Substitutions in a minibinder against a Nocardia DUF4254 protein

The target is a DUF4254 domain-containing protein from Nocardia.

Target sequence: MISSPTELGRQLVLGTGVHPILPDWHALMAAFCGHIGDQPDAHPVTQCARALAETHHAYRGFSQGGLFYIGTCEVLVASIDAWVDLHAPHADRCPRLLGAAVDEMALAQLDANETLRTCRDGRDERVHAAFHRLAILAGRWTDLVAEVVDGQPPFPKDEHR

Starting binder: MIEKAIRYLRRYFKDHGPSLKDQRDVFDEIEGSDLPTPEKEFYLQLLIVEVELSLRRAEERRR

Predicted starting complex, target first:
């Protein structure tokens, strides 16, 4: 029985899936938006995802691109990759790809959020482009997770449809 | 931001109507809820991504 709009929305968007070894793109979005990832028992990948989003937000608009900013993001990306390497059964199929994917999603989410906040009436083609990009990256993350967790190759379009 | 996200989604439902029925049902639930503002904003953003994914799949099927 659905007892709240949050539960219905969560079931439709997330499905009924379990969140096994790696967070899905919905959990990553929750981390980017600051809803999860700040507690000591949060999944380490969501902790890094939250930190990446915070780092990108803090340095947005700075013209001088500091080495500290770059280095902080590189440490977080490497931390995600290390965690995947240690825990995902098929991590060797996608070496050093998952941390970068989270980083790209964090940037895309920040851009989509800011574009939506600054648009006049929601008809802006930039809003569509930003959320389209985010959707592409969410699908990519889903494929990467399937590969490192379940051992499936990147989506061969004709065989897995 | 809630108002802008609502307007954005309403346009998609108007333009793409029946193919987004499930997303529209979720939208109506979120819009009519008493959720706190940050939670409502979050779910509306998730729904926009889901609409984009659904439209991509529909486009791919036509190919």
């Amino acid at each position: 029985m659905i007892s709240s709009p949050t539960e219905l929305g969560r079931q439709l968007v997330l499905g009924t899936g379990v969140h096994p070894i790696l967070p899905d793109w919905h959990a990553l979005m929750a981390a980017f938006c600051g809803h999860i990832g700040d507690q000591p028992d949060a999944h380490p990948v969501t902790q890094c995802a939250r930190a990446l989003a915070e780092t990108h937000h803090a340095y947005r608009g700075f013209s001088q691109g500091g080495l500290f900013y770059i280095g902080t993001c590189e440490v977080l990306v490497a931390s995600i990759d290390a965690w995947v390497d240690l825990h995902a059964p098929h991590a060797d199929r996608c070496p050093r790809l998952l941390g970068a994917a989270v980083d790209e999603m964090a940037l895309a989410q920040l851009d989509a959020n800011e574009t939506l906040r600054t648009c006049r009436d929601g008809r802006d083609e930039r809003v569509h482009a930003a959320f389209h990009r985010l959707a592409i990256l969410a699908g990519r993350w889903t494929d990467l997770v399937a590969e490192v967790v379940d051992g499936q190759p990147p989506f061969p379009k004709d065989e897995h449809r | 931001m809630i108002e802008k996200a609502i307007r954005y989604l309403r346009r998609y439902f108007k333009d793409h109507g029946p193919s987004l029925k499930d997303q529209r049902d979720v939208f109506d639930e979120i819009e009519g809820s008493d959720l706190p503002t940050p939670e409502k904003e979050f779910y509306l953003q998730l729904l926009i991504v889901e609409v984009e994914l659904s439209l991509r799949r529909a486009e791919e099927r036509r190919r």

All structures and outcomes here come from computation, and none from experiment.

1. What's the binding verdict on serine in place of the binder's Ile48? Unfavorable: binding is predicted to be weaker. Ile48, in the second helix, rests against target Phe131. Serine still reaches that ring, but the binder shifts and its Met1 loses hold of target Leu116 and Arg117. A small polar side chain is probably a poor partner for this aromatic surface. The starting design remains the current lead.

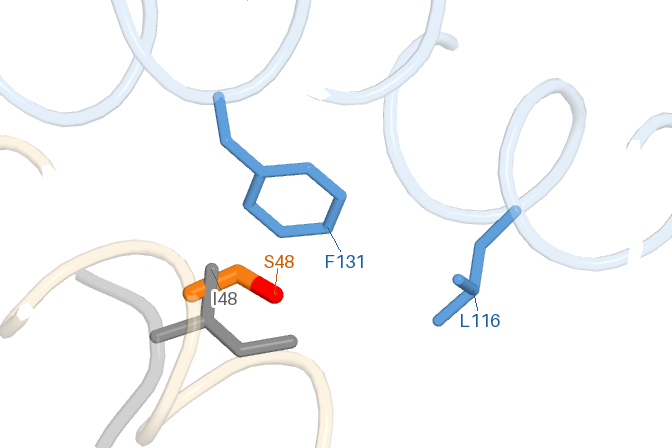
Serine in place of Ile48 near target Leu116 and Phe131, with the old side chain gray, the new one orange and target residues blue. The close-ups each come from a single predicted structure, whose polar contacts are dashed; a bond that most other predictions lack is treated as absent in the text.

2. How would you characterise the outcome of phenylalanine in place of Arg11? Predicted binding is essentially unchanged. Arg11, in the first helix, lies against target Arg123, bringing positive charges together. Phenylalanine keeps the contact without the charge, so the repulsion seems to cost little. The substitution is not kept.

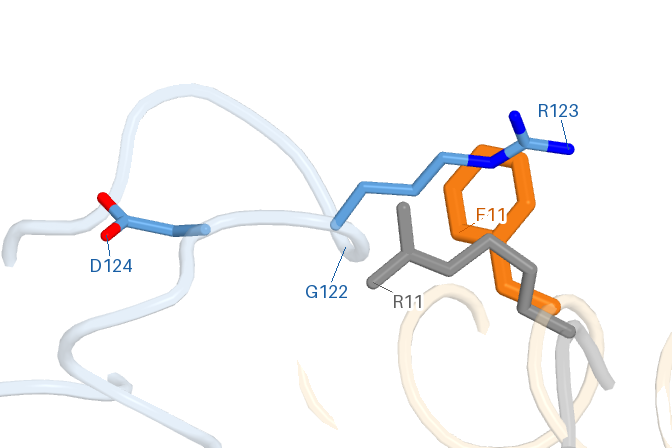
Phenylalanine in place of Arg11, with target Gly122, Arg123 and Asp124.

3. Does asparagine in place of Glu29 make this a better binder? No, it is predicted to be much the same. The first-helix glutamate touches target Pro5 and Leu8, whereas asparagine finds no lasting partner. Those contacts appear dispensable, although a new one between binder Tyr43 and target Gly9 may compensate. The current lead stands.

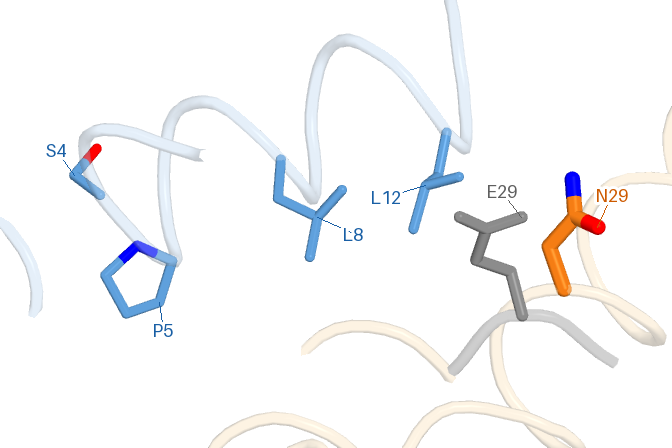
Asparagine in place of Glu29, with target Ser4, Pro5, Leu8 and Leu12.

4. What's the verdict on alanine in place of Pro38 with threonine in place of Ile48? Unfavorable: modelled binding weakens, and both second-helix substitutions are dropped. Alanine gives up proline's glancing contact with target His35, while threonine stays against target Phe131. The result echoes serine at position 48 and may reflect a need for nonpolar bulk there, but this variant cannot separate the two changes.

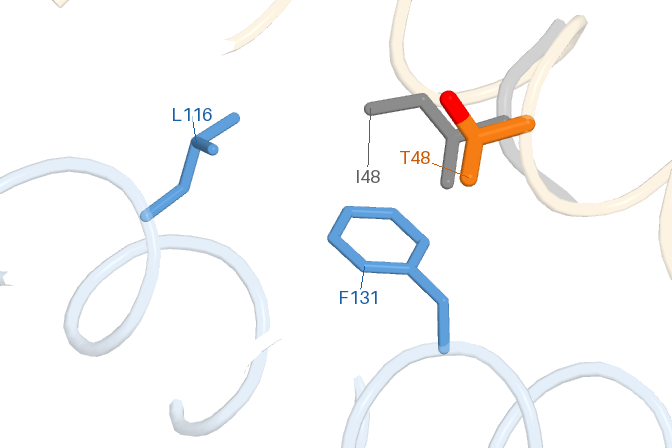
Threonine in place of Ile48, with target Leu116 and Phe131.

5. How does binding fare with arginine in place of Lys4 and phenylalanine in place of Ile48? It is predicted to stay about level, so neither is kept. Lys4, in the first helix, hydrogen-bonds to the backbone of target Arg117 and Cys119; arginine makes no stable contact. The binder repositions, with phenylalanine reaching target Leu116 and Gly122 as well as Phe131, and binder Glu31 forming a salt bridge to target Arg120. Gains and losses plausibly cancel.

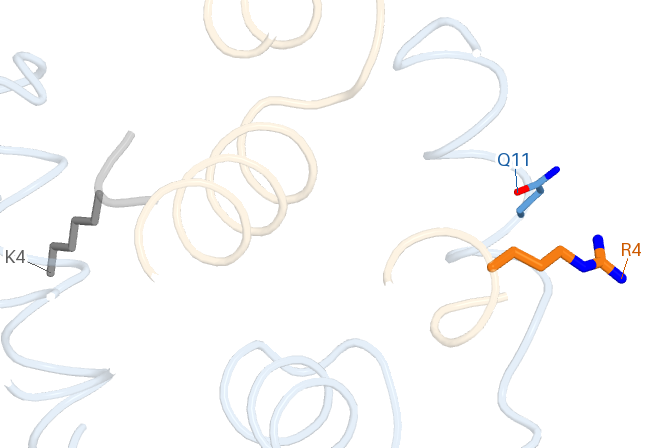
Arginine in place of Lys4, with the old binder laid onto the new pose and target Gln11 drawn.

6. Does leucine in place of Phe42 make this a better binder? Yes, by prediction it does. In the second helix, phenylalanine meets target Met29, Ala30, Cys33 and His35. Leucine keeps all but Met29, and the backbone of binder Pro38 gains a hydrogen bond to target His35. A smaller side chain that is still hydrophobic may let this end of the helix settle more comfortably. This variant becomes the current lead.

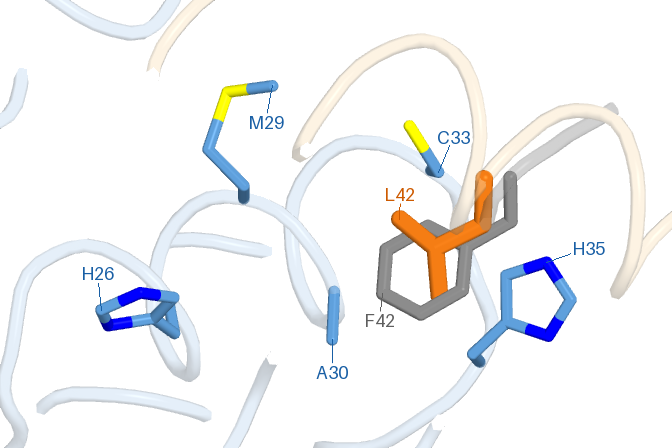
Leucine in place of Phe42, with target His26, Met29, Ala30, Cys33 and His35.

7. What's the verdict on asparagine in place of Asp34 with lysine in place of Glu52? Indifferent: no real change is predicted, and neither is retained. Position 34, in the binder's connecting loop, has no regular partner either way. In the second helix, lysine preserves glutamate's hydrogen bond to target His128 and its contact with Phe131, trading His132 for Ala135. Binder Tyr12 loses its own bond to that same His128. A negative charge at 52 appears unnecessary.

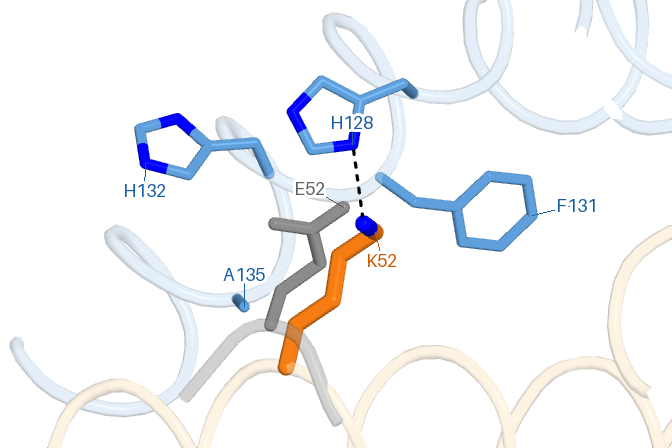
Lysine in place of Glu52, with target His128, Phe131, His132 and Ala135.

8. How would you characterise asparagine in place of Arg11 with serine in place of Leu42? Computed binding is impaired, and the current lead stands. Asparagine touches target Arg123, which Arg11 no longer steadily does in the current lead. Serine hydrogen-bonds to target His35 but loses Ala30, and the bond from binder Pro38 to that histidine disappears. Lost hydrophobic packing at 42 is a likely cause, though not an isolated one.

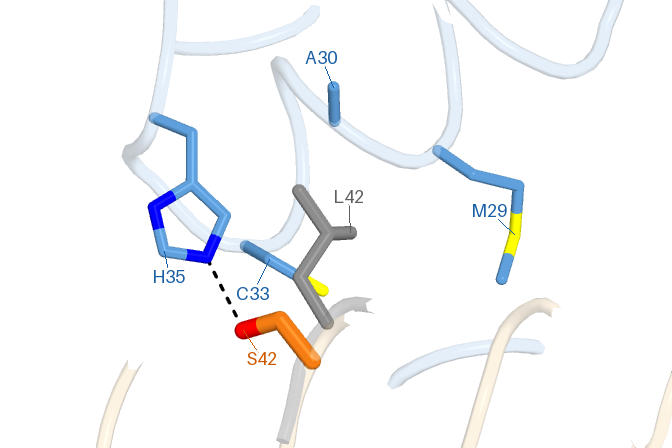
Serine in place of Leu42, with target Met29, Ala30, Cys33 and His35.

9. Do tryptophan in place of Lys4 and asparagine in place of Arg7 make a better binder? No, the prediction is a worse one, and both are discarded. Tryptophan lies along the target loop from Cys119 to Gly122, but lacks lysine's hydrogen bonds to the target backbone. Position 7, also in the first helix, stays out of the interface. The ring's packing may be a poor exchange for those bonds.

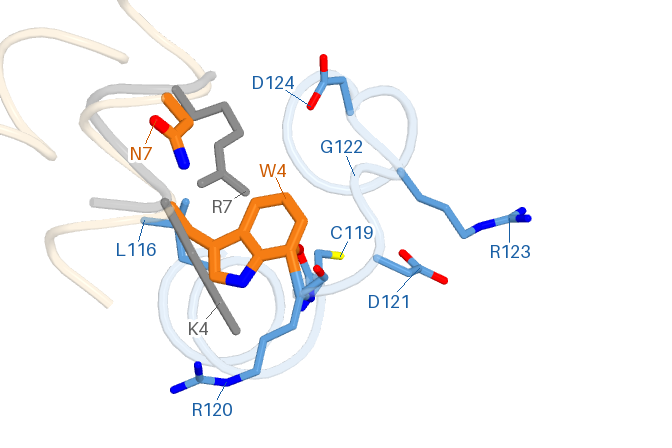
Tryptophan in place of Lys4 and asparagine in place of Arg7, with target Leu116 and Cys119 through Asp124.

10. What's the verdict on glutamate in place of both Lys4 and Ala5? Strongly unfavorable: much weaker binding is predicted. Lysine's hold on target Leu116, Arg117 and Cys119 vanishes, as does alanine's faint touch on Leu116, and the binder moves. Glutamate cannot donate hydrogen bonds to backbone carbonyls as lysine can, which may explain part of the loss. Neither substitution is kept.

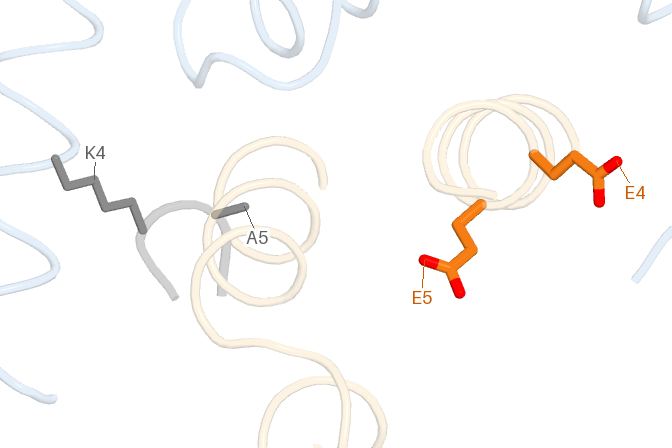
Glutamate in place of Lys4 and Ala5, with the old binder laid onto the new pose and no target residue near enough to draw.

11. How does binding fare with glycine in place of Asp34 and phenylalanine in place of Glu52? It is about unchanged in the model, so the current lead stays. The loop position again makes no lasting contact. Phenylalanine gives up the hydrogen bond to target His128 but lies against His128, Phe131, His132 and Ala135. Aromatic packing may roughly repay the missing bond.

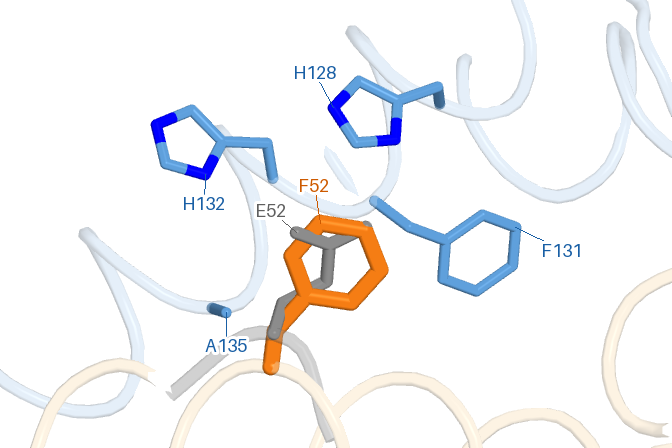
Phenylalanine in place of Glu52, with target His128, Phe131, His132 and Ala135.

12. Do serine in place of Pro38 and histidine in place of Glu52 make a better binder? Yes, they are predicted to, and both join the current lead. Serine preserves the backbone hydrogen bond to target His35. Histidine nestles among target His128, Phe131 and His132 without glutamate's hydrogen bond, while binder Tyr12 and Arg56 gain packing against target His128 and His132, respectively. A compact polar ring may suit this cluster of rings, but either substitution could be responsible.

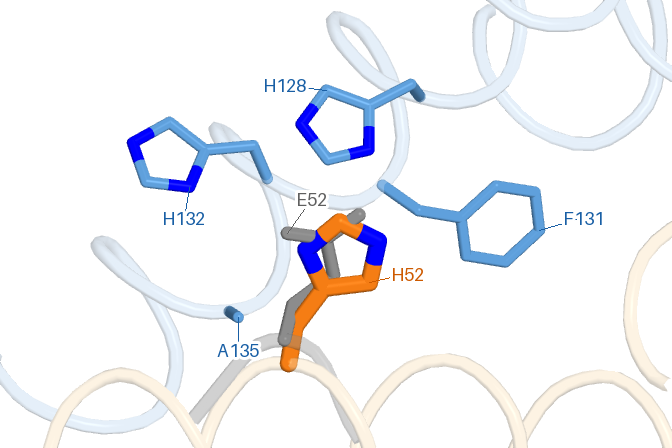
Histidine in place of Glu52, with target His128, Phe131, His132 and Ala135.

13. What's the verdict on arginine in place of His52 with isoleucine in place of Glu60? Unfavorable: weaker binding is expected, and the pair is dropped. Arginine hydrogen-bonds to target His132 but leaves His128. Binder Tyr8 also loses a hydrogen bond to target His128, and binder Arg56 parts from target His132. Since position 60, late in the second helix, has no stable partner in either form, disruption around the target histidines is the likelier explanation.

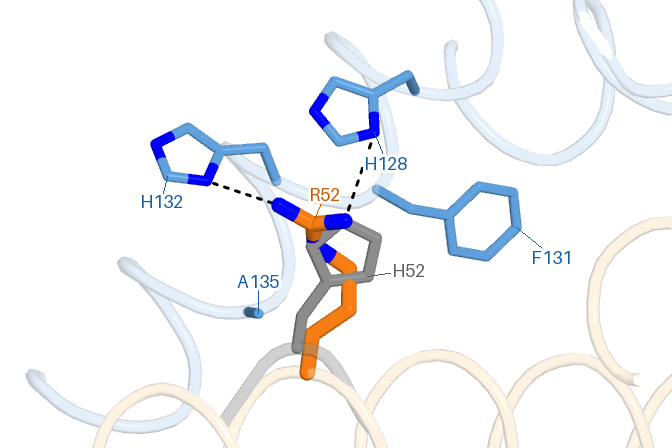
Arginine in place of His52, with target His128, Phe131, His132 and Ala135.

14. How would you characterise alanine in place of Val26 with serine in place of Glu29? Predicted binding hardly differs, and neither is adopted. Both original first-helix residues touch target Leu8. Alanine loses contact, and serine only grazes target Ser3, Ser4 and Pro5. As with asparagine at 29, contacts near the target's amino terminus seem to contribute little.

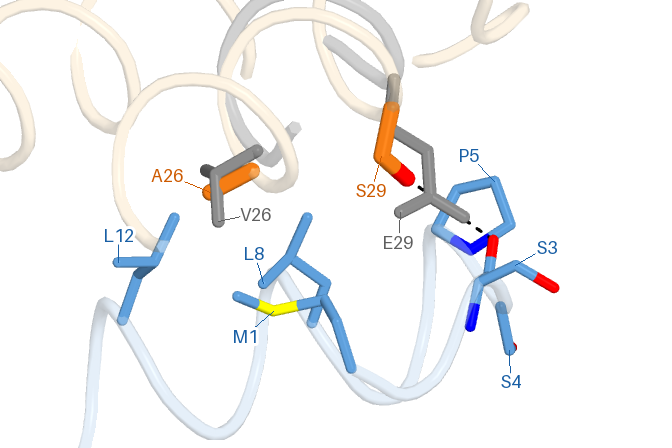
Alanine in place of Val26 and serine in place of Glu29, with target residues including Ser3, Ser4, Pro5 and Leu8.

15. Does leucine in place of Val49 make this a better binder? No, it is predicted to make a far worse one. Valine, midway along the second helix, fits among target Trp25, Phe131, Leu134 and Ala135. Leucine exchanges Phe131 for Met29, and the binder shifts, its Met1 and Lys4 both losing target Leu116. As both side chains are hydrophobic, the trouble is probably size or shape in a snug pocket. Valine stays.

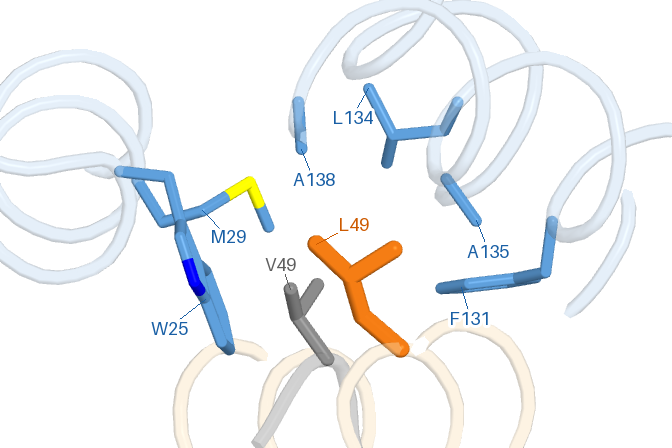
Leucine in place of Val49, with target Trp25, Met29, Phe131, Leu134, Ala135 and Ala138.

16. What's the verdict on alanine in place of both Glu3 and Lys21? Favorable: computed binding is stronger, and this variant becomes the current lead. Neither first-helix position steadily touches the target before or after. Elsewhere, target His128 loses a hydrogen bond with binder Tyr8 and packing with binder Tyr12. The contacts do not explain the gain.

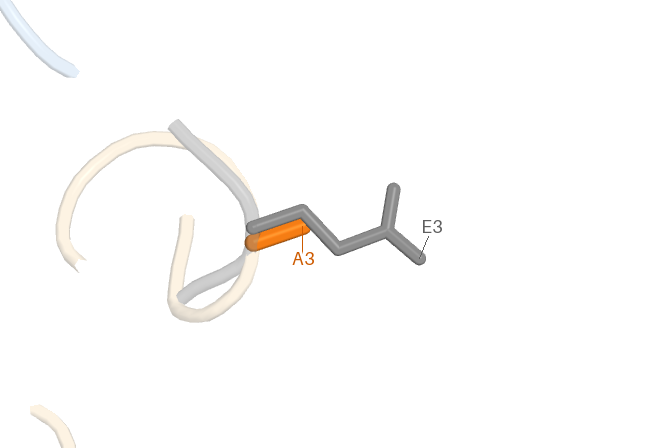
Alanine in place of Glu3, with no target residue close enough to draw.

17. How does binding fare with serine in place of Met1 and glutamate in place of Tyr8? It is predicted to be severely impaired, and both are rejected. Met1, at the binder's tip, covers target Leu116 and Arg117, while Tyr8 in the first helix leans on target Val127 and His128. Neither replacement holds a contact, the binder shifts, and its Lys4 loses the backbone bond to target Arg117. The two large side chains may together help seat this end of the binder.

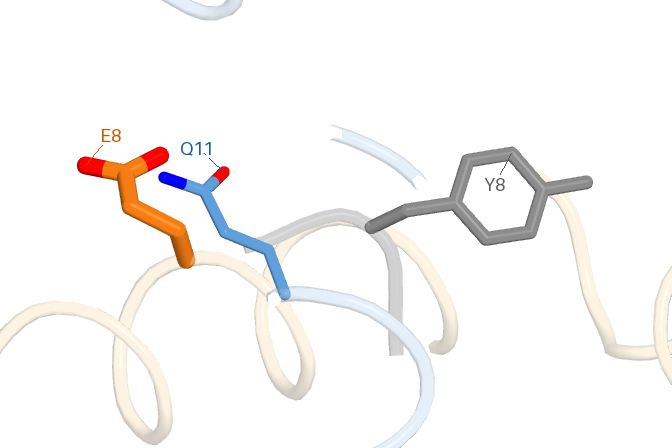
Glutamate in place of Tyr8, with the old binder laid onto the new pose and target Gln11 drawn.

The best design overall carries alanine in place of Glu3 and Lys21, serine in place of Pro38, leucine in place of Phe42 and histidine in place of Glu52. It is predicted to bind far better than the starting design, with a confidently modelled interface.

Final binder: MIAKAIRYLRRYFKDHGPSLADQRDVFDEIEGSDLPTSEKELYLQLLIVEVHLSLRRAEERRR

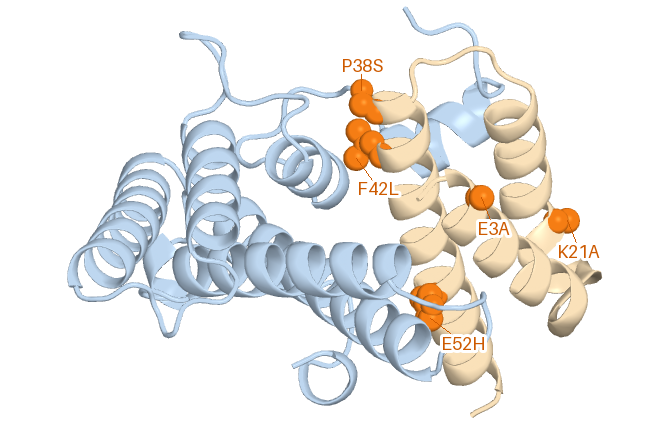
The whole final complex, with the target pale blue, the binder pale orange and side chains that differ from the start as orange spheres.

What does this target want from a binder? The predictions favor a second helix with carefully sized hydrophobic side chains: valine at 49 between target Trp25 and Phe131, leucine at 42 against target Ala30, Cys33 and His35, and nonpolar bulk such as isoleucine at 48 beside target Phe131. Position 52 accepts several chemistries, with histidine faring best when paired with serine at 38. Binder Gln45, Leu46 and Leu53 also line the modelled interface but are untested.

On the first helix and its tip, the predictions favor keeping Met1 and Tyr8 for packing and Lys4 for hydrogen bonds to the target backbone, though that evidence comes from paired substitutions. Alanines at 3 and 21 are favored together for no evident reason, while positions 11, 26, 29 and 34 appear tolerant. The predictions argue against leucine at 49, small polar residues at 42 or 48, and the variants with arginine at 52, tryptophan at 4, or glutamate at 4, 5 or 8.